The target is an ATP-dependent DNA ligase family profile domain-containing protein, possibly just one domain of it.

Target sequence: MGRRKPTGKSEFVLFDVYYEDGSRTSNRKVPSDVVGGLEGDEPARDFFEAQDREIAERSGRSRSPIQRIARSSTK

Starting nanobody binder, numbered sequentially along the chain: EVQLVESGGGLVQPGRSLTLSCAASGSTGSSYLDGWYRQAPGKQRELVAAIYSTSTFYADSVKGRFTISRDNAKNSIYLQMNSLRPEDTALYYCARIDLDGNEPRYWGQGTQVTVSS

Predicted starting complex, target first:
Amino acid sequence: MGRRKPTGKSEFVLFDVYYEDGSRTSNRKVPSDVVGGLEGDEPARDFFEAQDREIAERSGRSRSPIQRIARSSTK
Amino acid sequence: EVQLVESGGGLVQPGRSLTLSCAASGSTGSSYLDGWYRQAPGKQRELVAAIYSTSTFYADSVKGRFTISRDNAKNSIYLQMNSLRPEDTALYYCARIDLDGNEPRYWGQGTQVTVSS
């Protein structure tokens, strides 16, 4: 019983996430299918906000709001 | 191994509704991005809707007409498709990514939706 995989090895796009307090995280993954459409990378911001919310819930510590995101430099 | 089984496809007239269901099993994680994708003949597979935690994501072509939801207790993912159009005709796939692991994206076998007068 097999499962079908999406095409290629580029299942994720990497982003650096910059926060309003001046901190950042780097090389954050988002599924490639969620970005690159007519909305560009805007859905990736929503994805990282949801992820940060989940981490804050687990850890009891919140991050500051996201200021901006940018695709990580190529490999 | 994660298994995904879609159901609910069929032949419907334009303007009608369908609900697709996806039953997941074998999953052991707790942080999933789940989605519905579709592929029409001769076209690339495209994202229709995805859900992660409390956030939902939709293709522009289905916003306002389709709604994704998830029932974690039943390990099931749903796609409510309203106001169906002929261009929604496609093979619809359920997919799951375990974001806490290094596992590949899992796919179902697909369920056919055909919208025709």

All structures here, and the effect of every substitution, are computed predictions rather than measurements.

Does Asp100Tyr, in the binder's CDR3 loop, damage the interface? Yes, binding is predicted to suffer. Asp100 only grazes the target's Arg58, yet with tyrosine there the binder has no reliable placement. Losing a negative charge near arginine or adding a bulky ring may matter, but so faint a contact explains little.

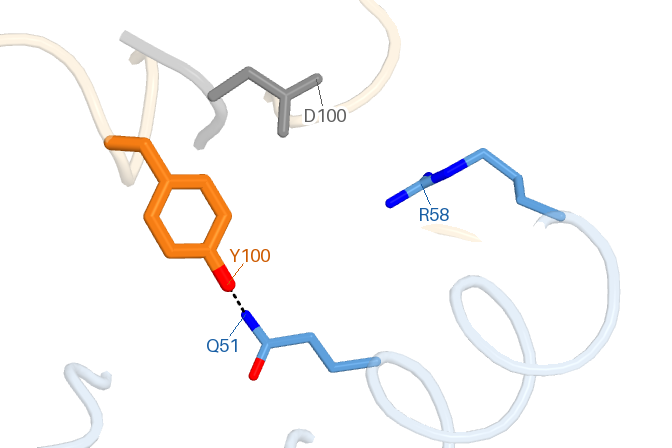
Asp100Tyr near target Gln51 and Arg58, with the old side chain in gray, the new one in orange and target residues in blue. These views use one predicted model apiece and draw its polar contacts as dashes; a bond that most other predictions lack is treated as absent in the text.

Is Tyr52Leu, in CDR2, a gain, a loss or neutral for binding? A predicted loss. The tyrosine lies against Phe47, Ala50 and Gln51 on a target helix, whereas the leucine variant's position is uncertain. Leucine is hydrophobic, but probably cannot replace the broad, flat face of a ring.

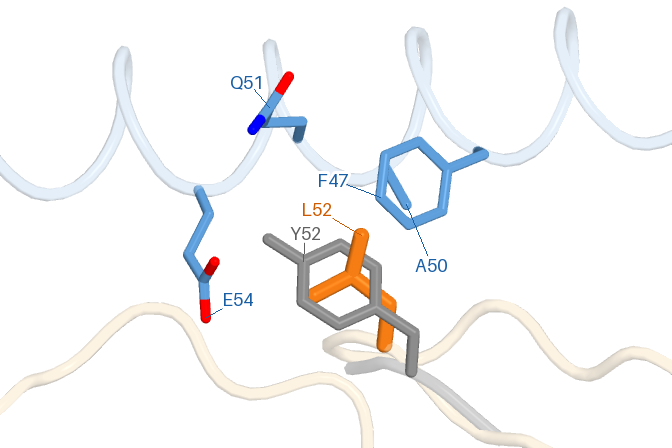
Tyr52Leu beside target Phe47, Ala50, Gln51 and Glu54.

Does Phe57Arg, also in CDR2, enhance affinity over the template, the best design so far? No, predicted affinity is diminished. Phe57 rests on the target's Val34, Pro43, Asp46 and Phe47, and no dependable complex emerges with arginine. A charged group seems ill suited to this largely nonpolar patch, even with Asp46 nearby.

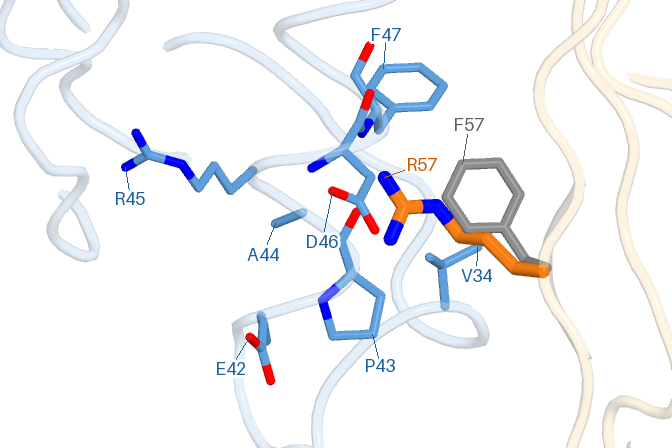
Phe57Arg overlaid on the template's pose, with target Val34, Pro43, Asp46 and Phe47.

Would Leu33Trp, in CDR1, harm the interface? Yes, modelled binding suffers badly. Leu33 fits against the target's Pro31 and Phe47. The much larger tryptophan may crowd that space, though the variant cannot be placed well enough to confirm a clash.

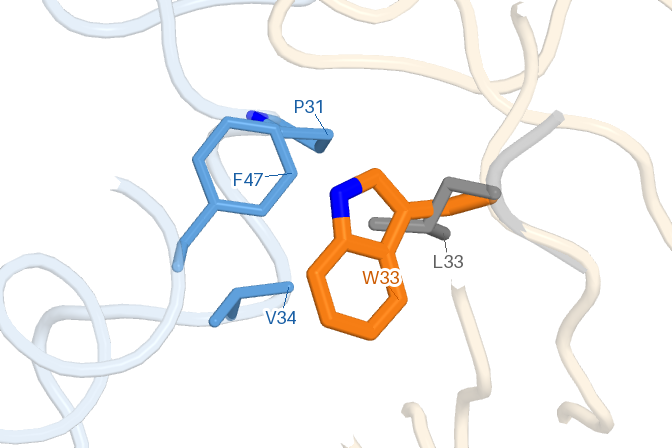
Leu33Trp overlaid on the template's pose, with target Pro31, Val34 and Phe47.

Should Ser53Val, in CDR2, count as a gain, a loss or neutral? Neutral, by prediction. Serine both touches and hydrogen-bonds to the target's Glu54, while valine keeps only the packing. That hydrogen bond apparently adds little, or valine's nonpolar surface makes up for it. The starting design remains the template.

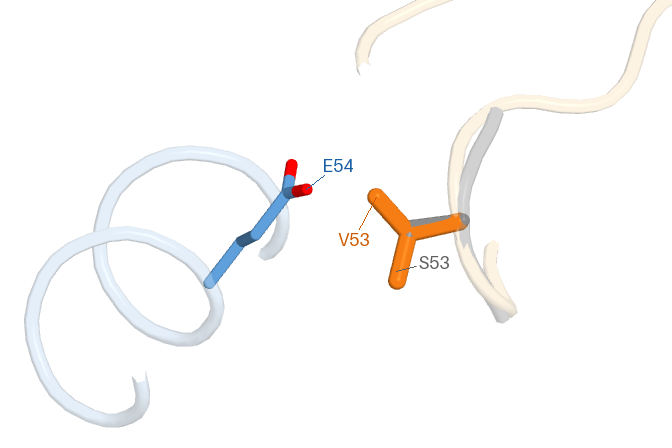
Ser53Val next to target Glu54.

Does Glu103Trp, in CDR3, raise affinity over the template? Yes, predicted affinity is enhanced. Glutamate has no lasting contact, whereas tryptophan spreads across the target's strand residues Lys29, Val30 and Pro31 and reaches Phe47. The binder shifts, and its Tyr52 now also presses on target Glu54. Burying more nonpolar surface plausibly explains the gain, and this variant becomes the template.

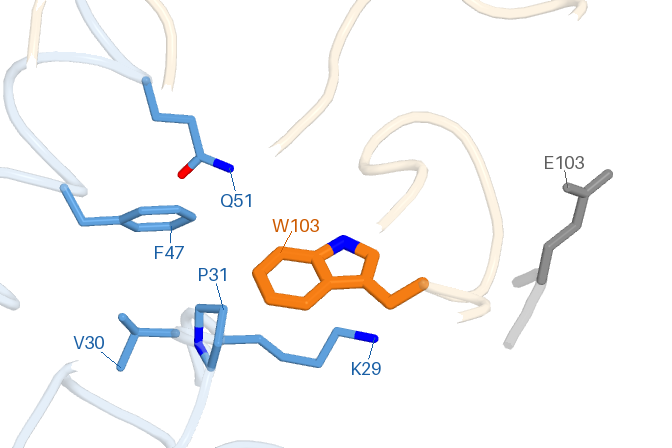
Glu103Trp, with the old binder overlaid on the new pose, beside target Lys29, Val30, Pro31 and Phe47.

Do Tyr52Gln and Ser55Arg in CDR2, together with Asp100Ser, damage the interface? Yes, binding is expected to suffer severely. In the new template, Tyr52 covers the target helix and hydrogen-bonds to its Glu54, Ser55 skims target Asp46, Ala50 and Arg53, and Asp100 forms a salt bridge with target Arg58. The variant gives up the ring and the acid and has no trustworthy placement. This step cannot apportion the blame.

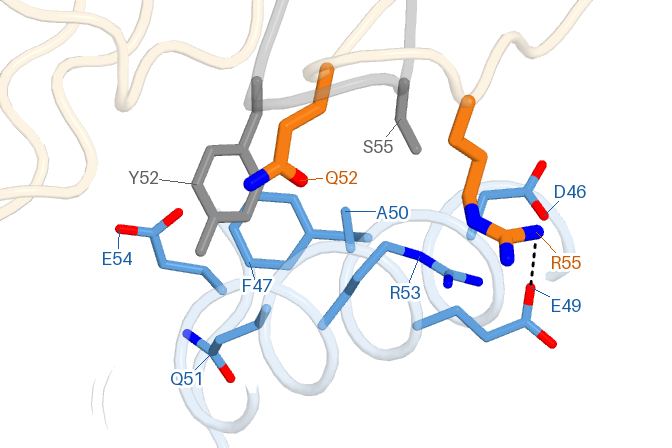
Tyr52Gln and Ser55Arg along target Asp46, Phe47, Ala50, Arg53 and Glu54.

Is Asp100Glu a gain, a loss or neutral? A large predicted loss. Glutamate keeps the charge that pairs with the target's Arg58 and adds just one methylene, yet the binding arrangement becomes uncertain. Charge alone cannot explain this; aspartate's shorter reach or its influence on the loop's shape may be what matters.

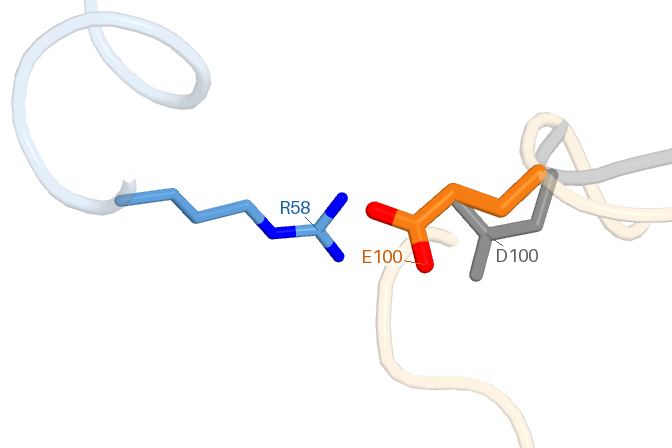
Asp100Glu overlaid on the template's pose, near target Arg58.

Does combining Tyr52Phe, Asp100Leu and Trp103Ser improve affinity? No, computed affinity is greatly diminished. The binder loses the hydroxyl that bonds to target Glu54, the charge facing Arg58 and the large ring covering the target strand. No clear docking position remains, and the three effects cannot be separated here.

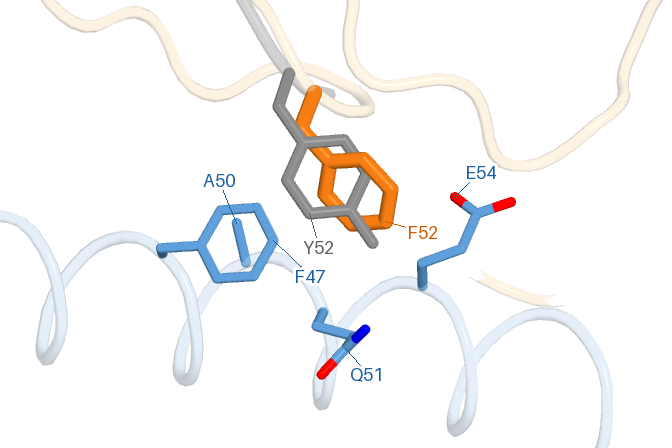
Tyr52Phe with target Phe47, Ala50, Gln51 and Glu54.

Does Ser55His hurt the interface? Yes, predicted binding suffers greatly. Serine lightly brushes the target's Asp46, Ala50 and Arg53, while histidine only brushes Asp46. The binder moves, and its Tyr52 stops packing against target Glu54. The ring may be too large to sit so near the helix without displacing CDR2.

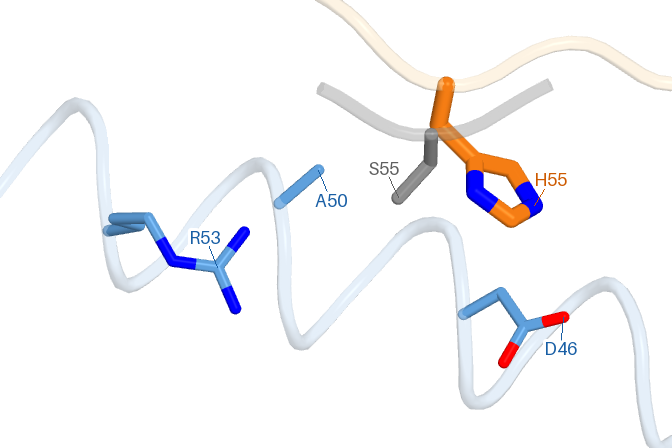
Ser55His facing target Asp46, Ala50 and Arg53.

Do Ser55His, Phe57Val and the CDR3 substitution Arg105His amount to a gain, a loss or no change? A heavy predicted loss. The template's Phe57 covers the target patch around Val34, and its Arg105 makes a salt bridge with target Asp33; the variant's contacts cannot be read reliably. Since Ser55His is very damaging alone, this step says little about the other two substitutions.

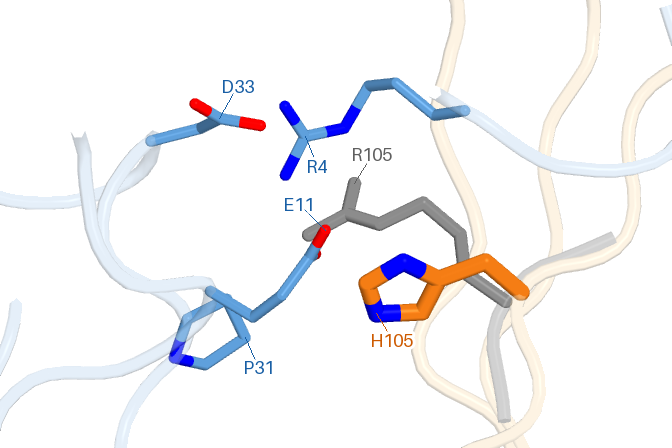
Arg105His overlaid on the template's pose, with target Arg4, Glu11, Pro31 and Asp33.

Does Trp103Asp bind more tightly than the template? No, its modelled affinity is much lower. Aspartate forms a salt bridge with the target's Lys29 and touches Phe12, and in the shifted complex binder Ser53 gains packing against target Glu54. These additions apparently cannot repay the loss of tryptophan's broad contact with target Lys29, Val30, Pro31 and Phe47.

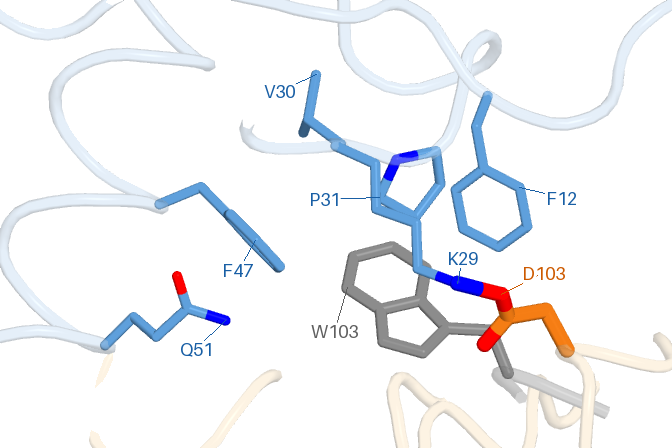
Trp103Asp among target Phe12, Lys29, Val30, Pro31 and Phe47.

Would Tyr52Phe, Asp100Leu and Trp103Glu together weaken the interface? Yes, predicted binding falls sharply. The groups that bond to target Glu54 and Arg58 are again removed, and position 103 reverts to the glutamate that had no stable partner at the start. The binder has no convincing placement. Losing tryptophan probably contributes, given the single substitutions there, but its share is not isolated.

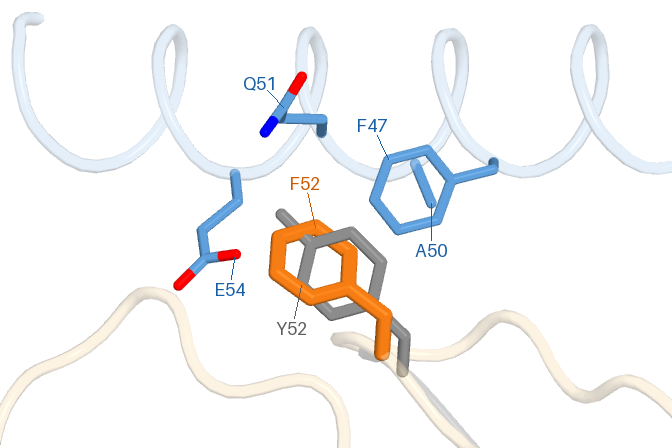
Tyr52Phe against target Phe47, Ala50, Gln51 and Glu54.

Does Ser55Val rate as a gain, a loss or neutral? A predicted gain. Where serine hardly reaches the helix, valine settles against the target's Asp46 and Ala50. Taken with the histidine result, this suggests a shallow gap that a compact nonpolar side chain fills and a larger one overfills. Val55 joins Trp103 in the template.

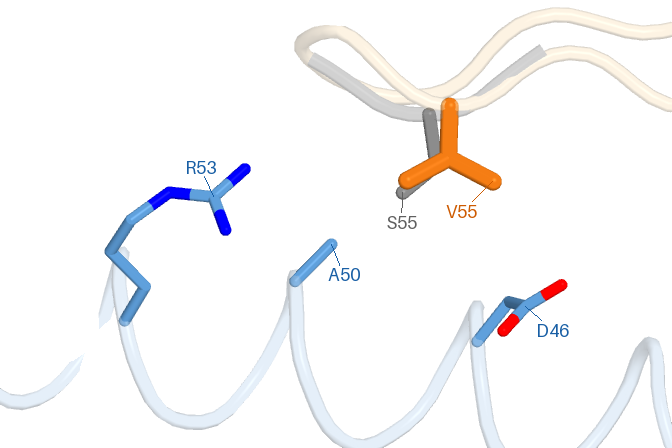
Ser55Val facing target Asp46, Ala50 and Arg53.

Does Thr54Asp, in CDR2, enhance affinity? No, predicted affinity is comparable. A glancing contact with the target's Arg53 becomes a salt bridge, but binder Trp103 loses a contact it makes with target Phe12 in this template. The changes may offset each other, or the ion pair may be worth little in water. The template keeps Thr54.

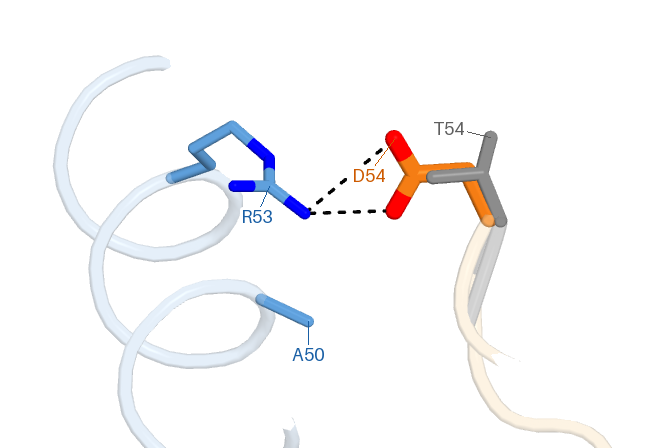
Thr54Asp near target Ala50 and Arg53.

Does Phe57Ile impair the interface? Yes, binding is expected to suffer. Isoleucine still meets the target's Val34 and Pro43 but no longer reaches Phe47. The binder repositions, and its framework Leu47 loses contact with target Asp33. Hydrophobicity alone seems insufficient here without the ring's span.

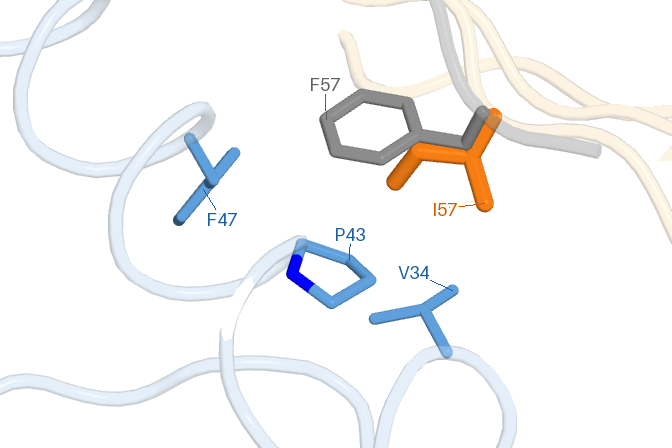
Phe57Ile beside target Val34, Pro43 and Phe47.

Is the combination of Leu33Ile, Tyr52Gly and Asp100Pro a gain, a loss or neutral? A large computed loss. Isoleucine reshapes the side chain facing target Pro31 and Phe47, glycine removes the ring lying on the helix, and proline removes the partner of target Arg58 while constraining the backbone. The resulting complex is too uncertain to read, and no single cause can be assigned.

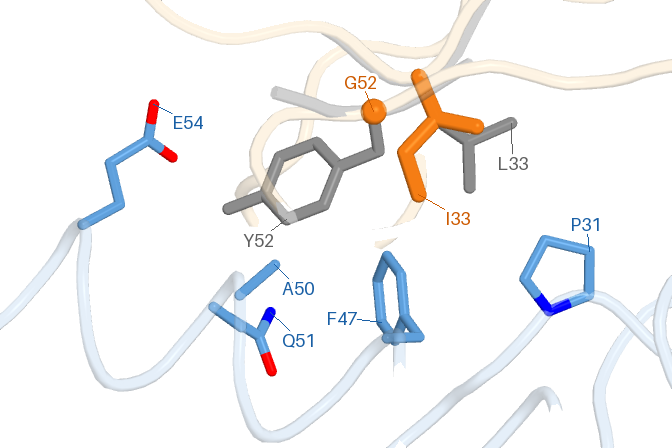
Tyr52Gly and Leu33Ile overlaid on the template's pose, with target Pro31, Phe47, Ala50 and Glu54.

Do Leu33Met, Tyr52Phe and Thr54Asp together increase affinity over the template? Yes, predicted affinity is enhanced. Met33 keeps the contact with target Pro31 and trades Phe47 for Val34. Phe52 preserves the ring's packing on the helix without the hydrogen bond to Glu54, and Asp54 pairs with target Arg53. Meanwhile, binder Val55 leaves target Asp46, and binder Asp100 loses its salt bridge to Arg58, so neither that bridge nor the tyrosine hydroxyl appears essential. No one substitution can take the credit, and all three enter the template.

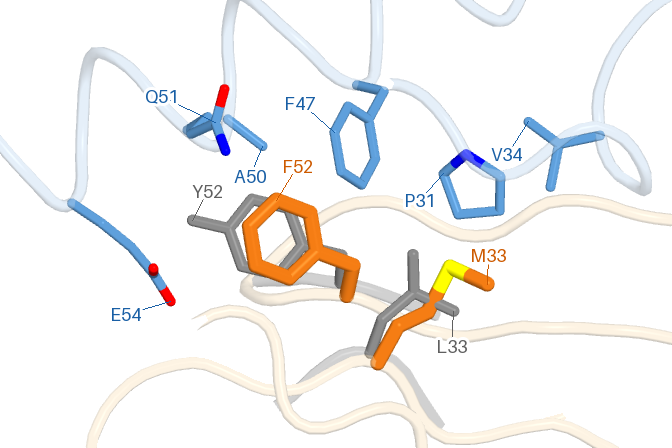
Tyr52Phe and Leu33Met with target Pro31, Val34, Phe47, Ala50 and Glu54.

Do Met33Val, Phe52Tyr and Phe57Met damage the interface? Yes, modelled binding suffers greatly. Val33 touches the target's Pro31 and Phe47 instead of Pro31 and Val34, Tyr52 exchanges packing against target Glu54 for a hydrogen bond, and Met57 retains target Val34 but loses Pro43 and Phe47. As the binder shifts, its Val55 slides from target Ala50 to Asp46. Thinner packing at 57 would fit the earlier losses there, though this step does not isolate it.

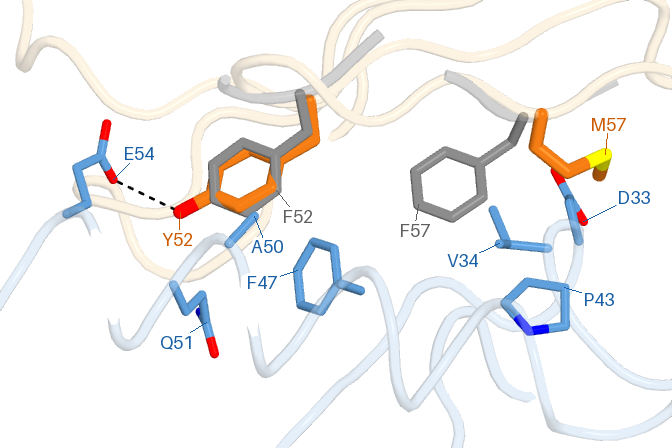
Phe52Tyr and Phe57Met with target Val34, Pro43, Phe47, Ala50 and Glu54.

The best design overall carries Leu33Met, Tyr52Phe, Thr54Asp, Ser55Val and Glu103Trp. It is predicted to bind far better than the start, with a confidently modelled interface.

Final sequence: EVQLVESGGGLVQPGRSLTLSCAASGSTGSSYMDGWYRQAPGKQRELVAAIFSDVTFYADSVKGRFTISRDNAKNSIYLQMNSLRPEDTALYYCARIDLDGNWPRYWGQGTQVTVSS

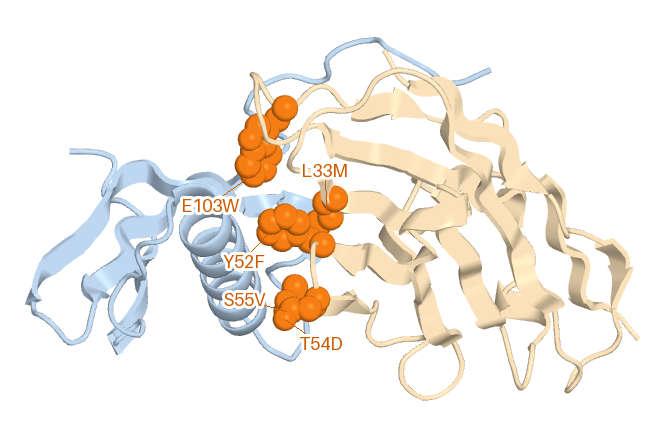
The whole final complex, with the target in pale blue, the binder in pale orange and side chains that differ from the start as orange spheres.

Against this target, the predictions favor broad nonpolar coverage of Phe47 and its surroundings. On the binder, that means tryptophan at 103 to span the strand from Lys29 to Pro31, an aromatic ring at 52 to lie along the helix, and phenylalanine at 57 to reach Val34, Pro43 and Phe47 together. Binder position 55 suits a compact hydrophobic residue such as valine, and 33 accommodates methionine or leucine.

Polar contacts surround this core. Binder Tyr37 hydrogen-bonds to target Asp33, binder Arg105 pairs with target Glu11 and Asp33, and binder Lys63 with target Glu39, although none is tested alone. Aspartate at binder 54 complements target Arg53 but is neutral by itself. Aspartate is also favored at 100, for reasons the contacts leave open.

The predictions argue against bulky rings at binder positions 33 and 55, non-aromatic side chains at 52 and 57, replacing Asp100 even with glutamate, and giving up the packing of Trp103 for a salt bridge.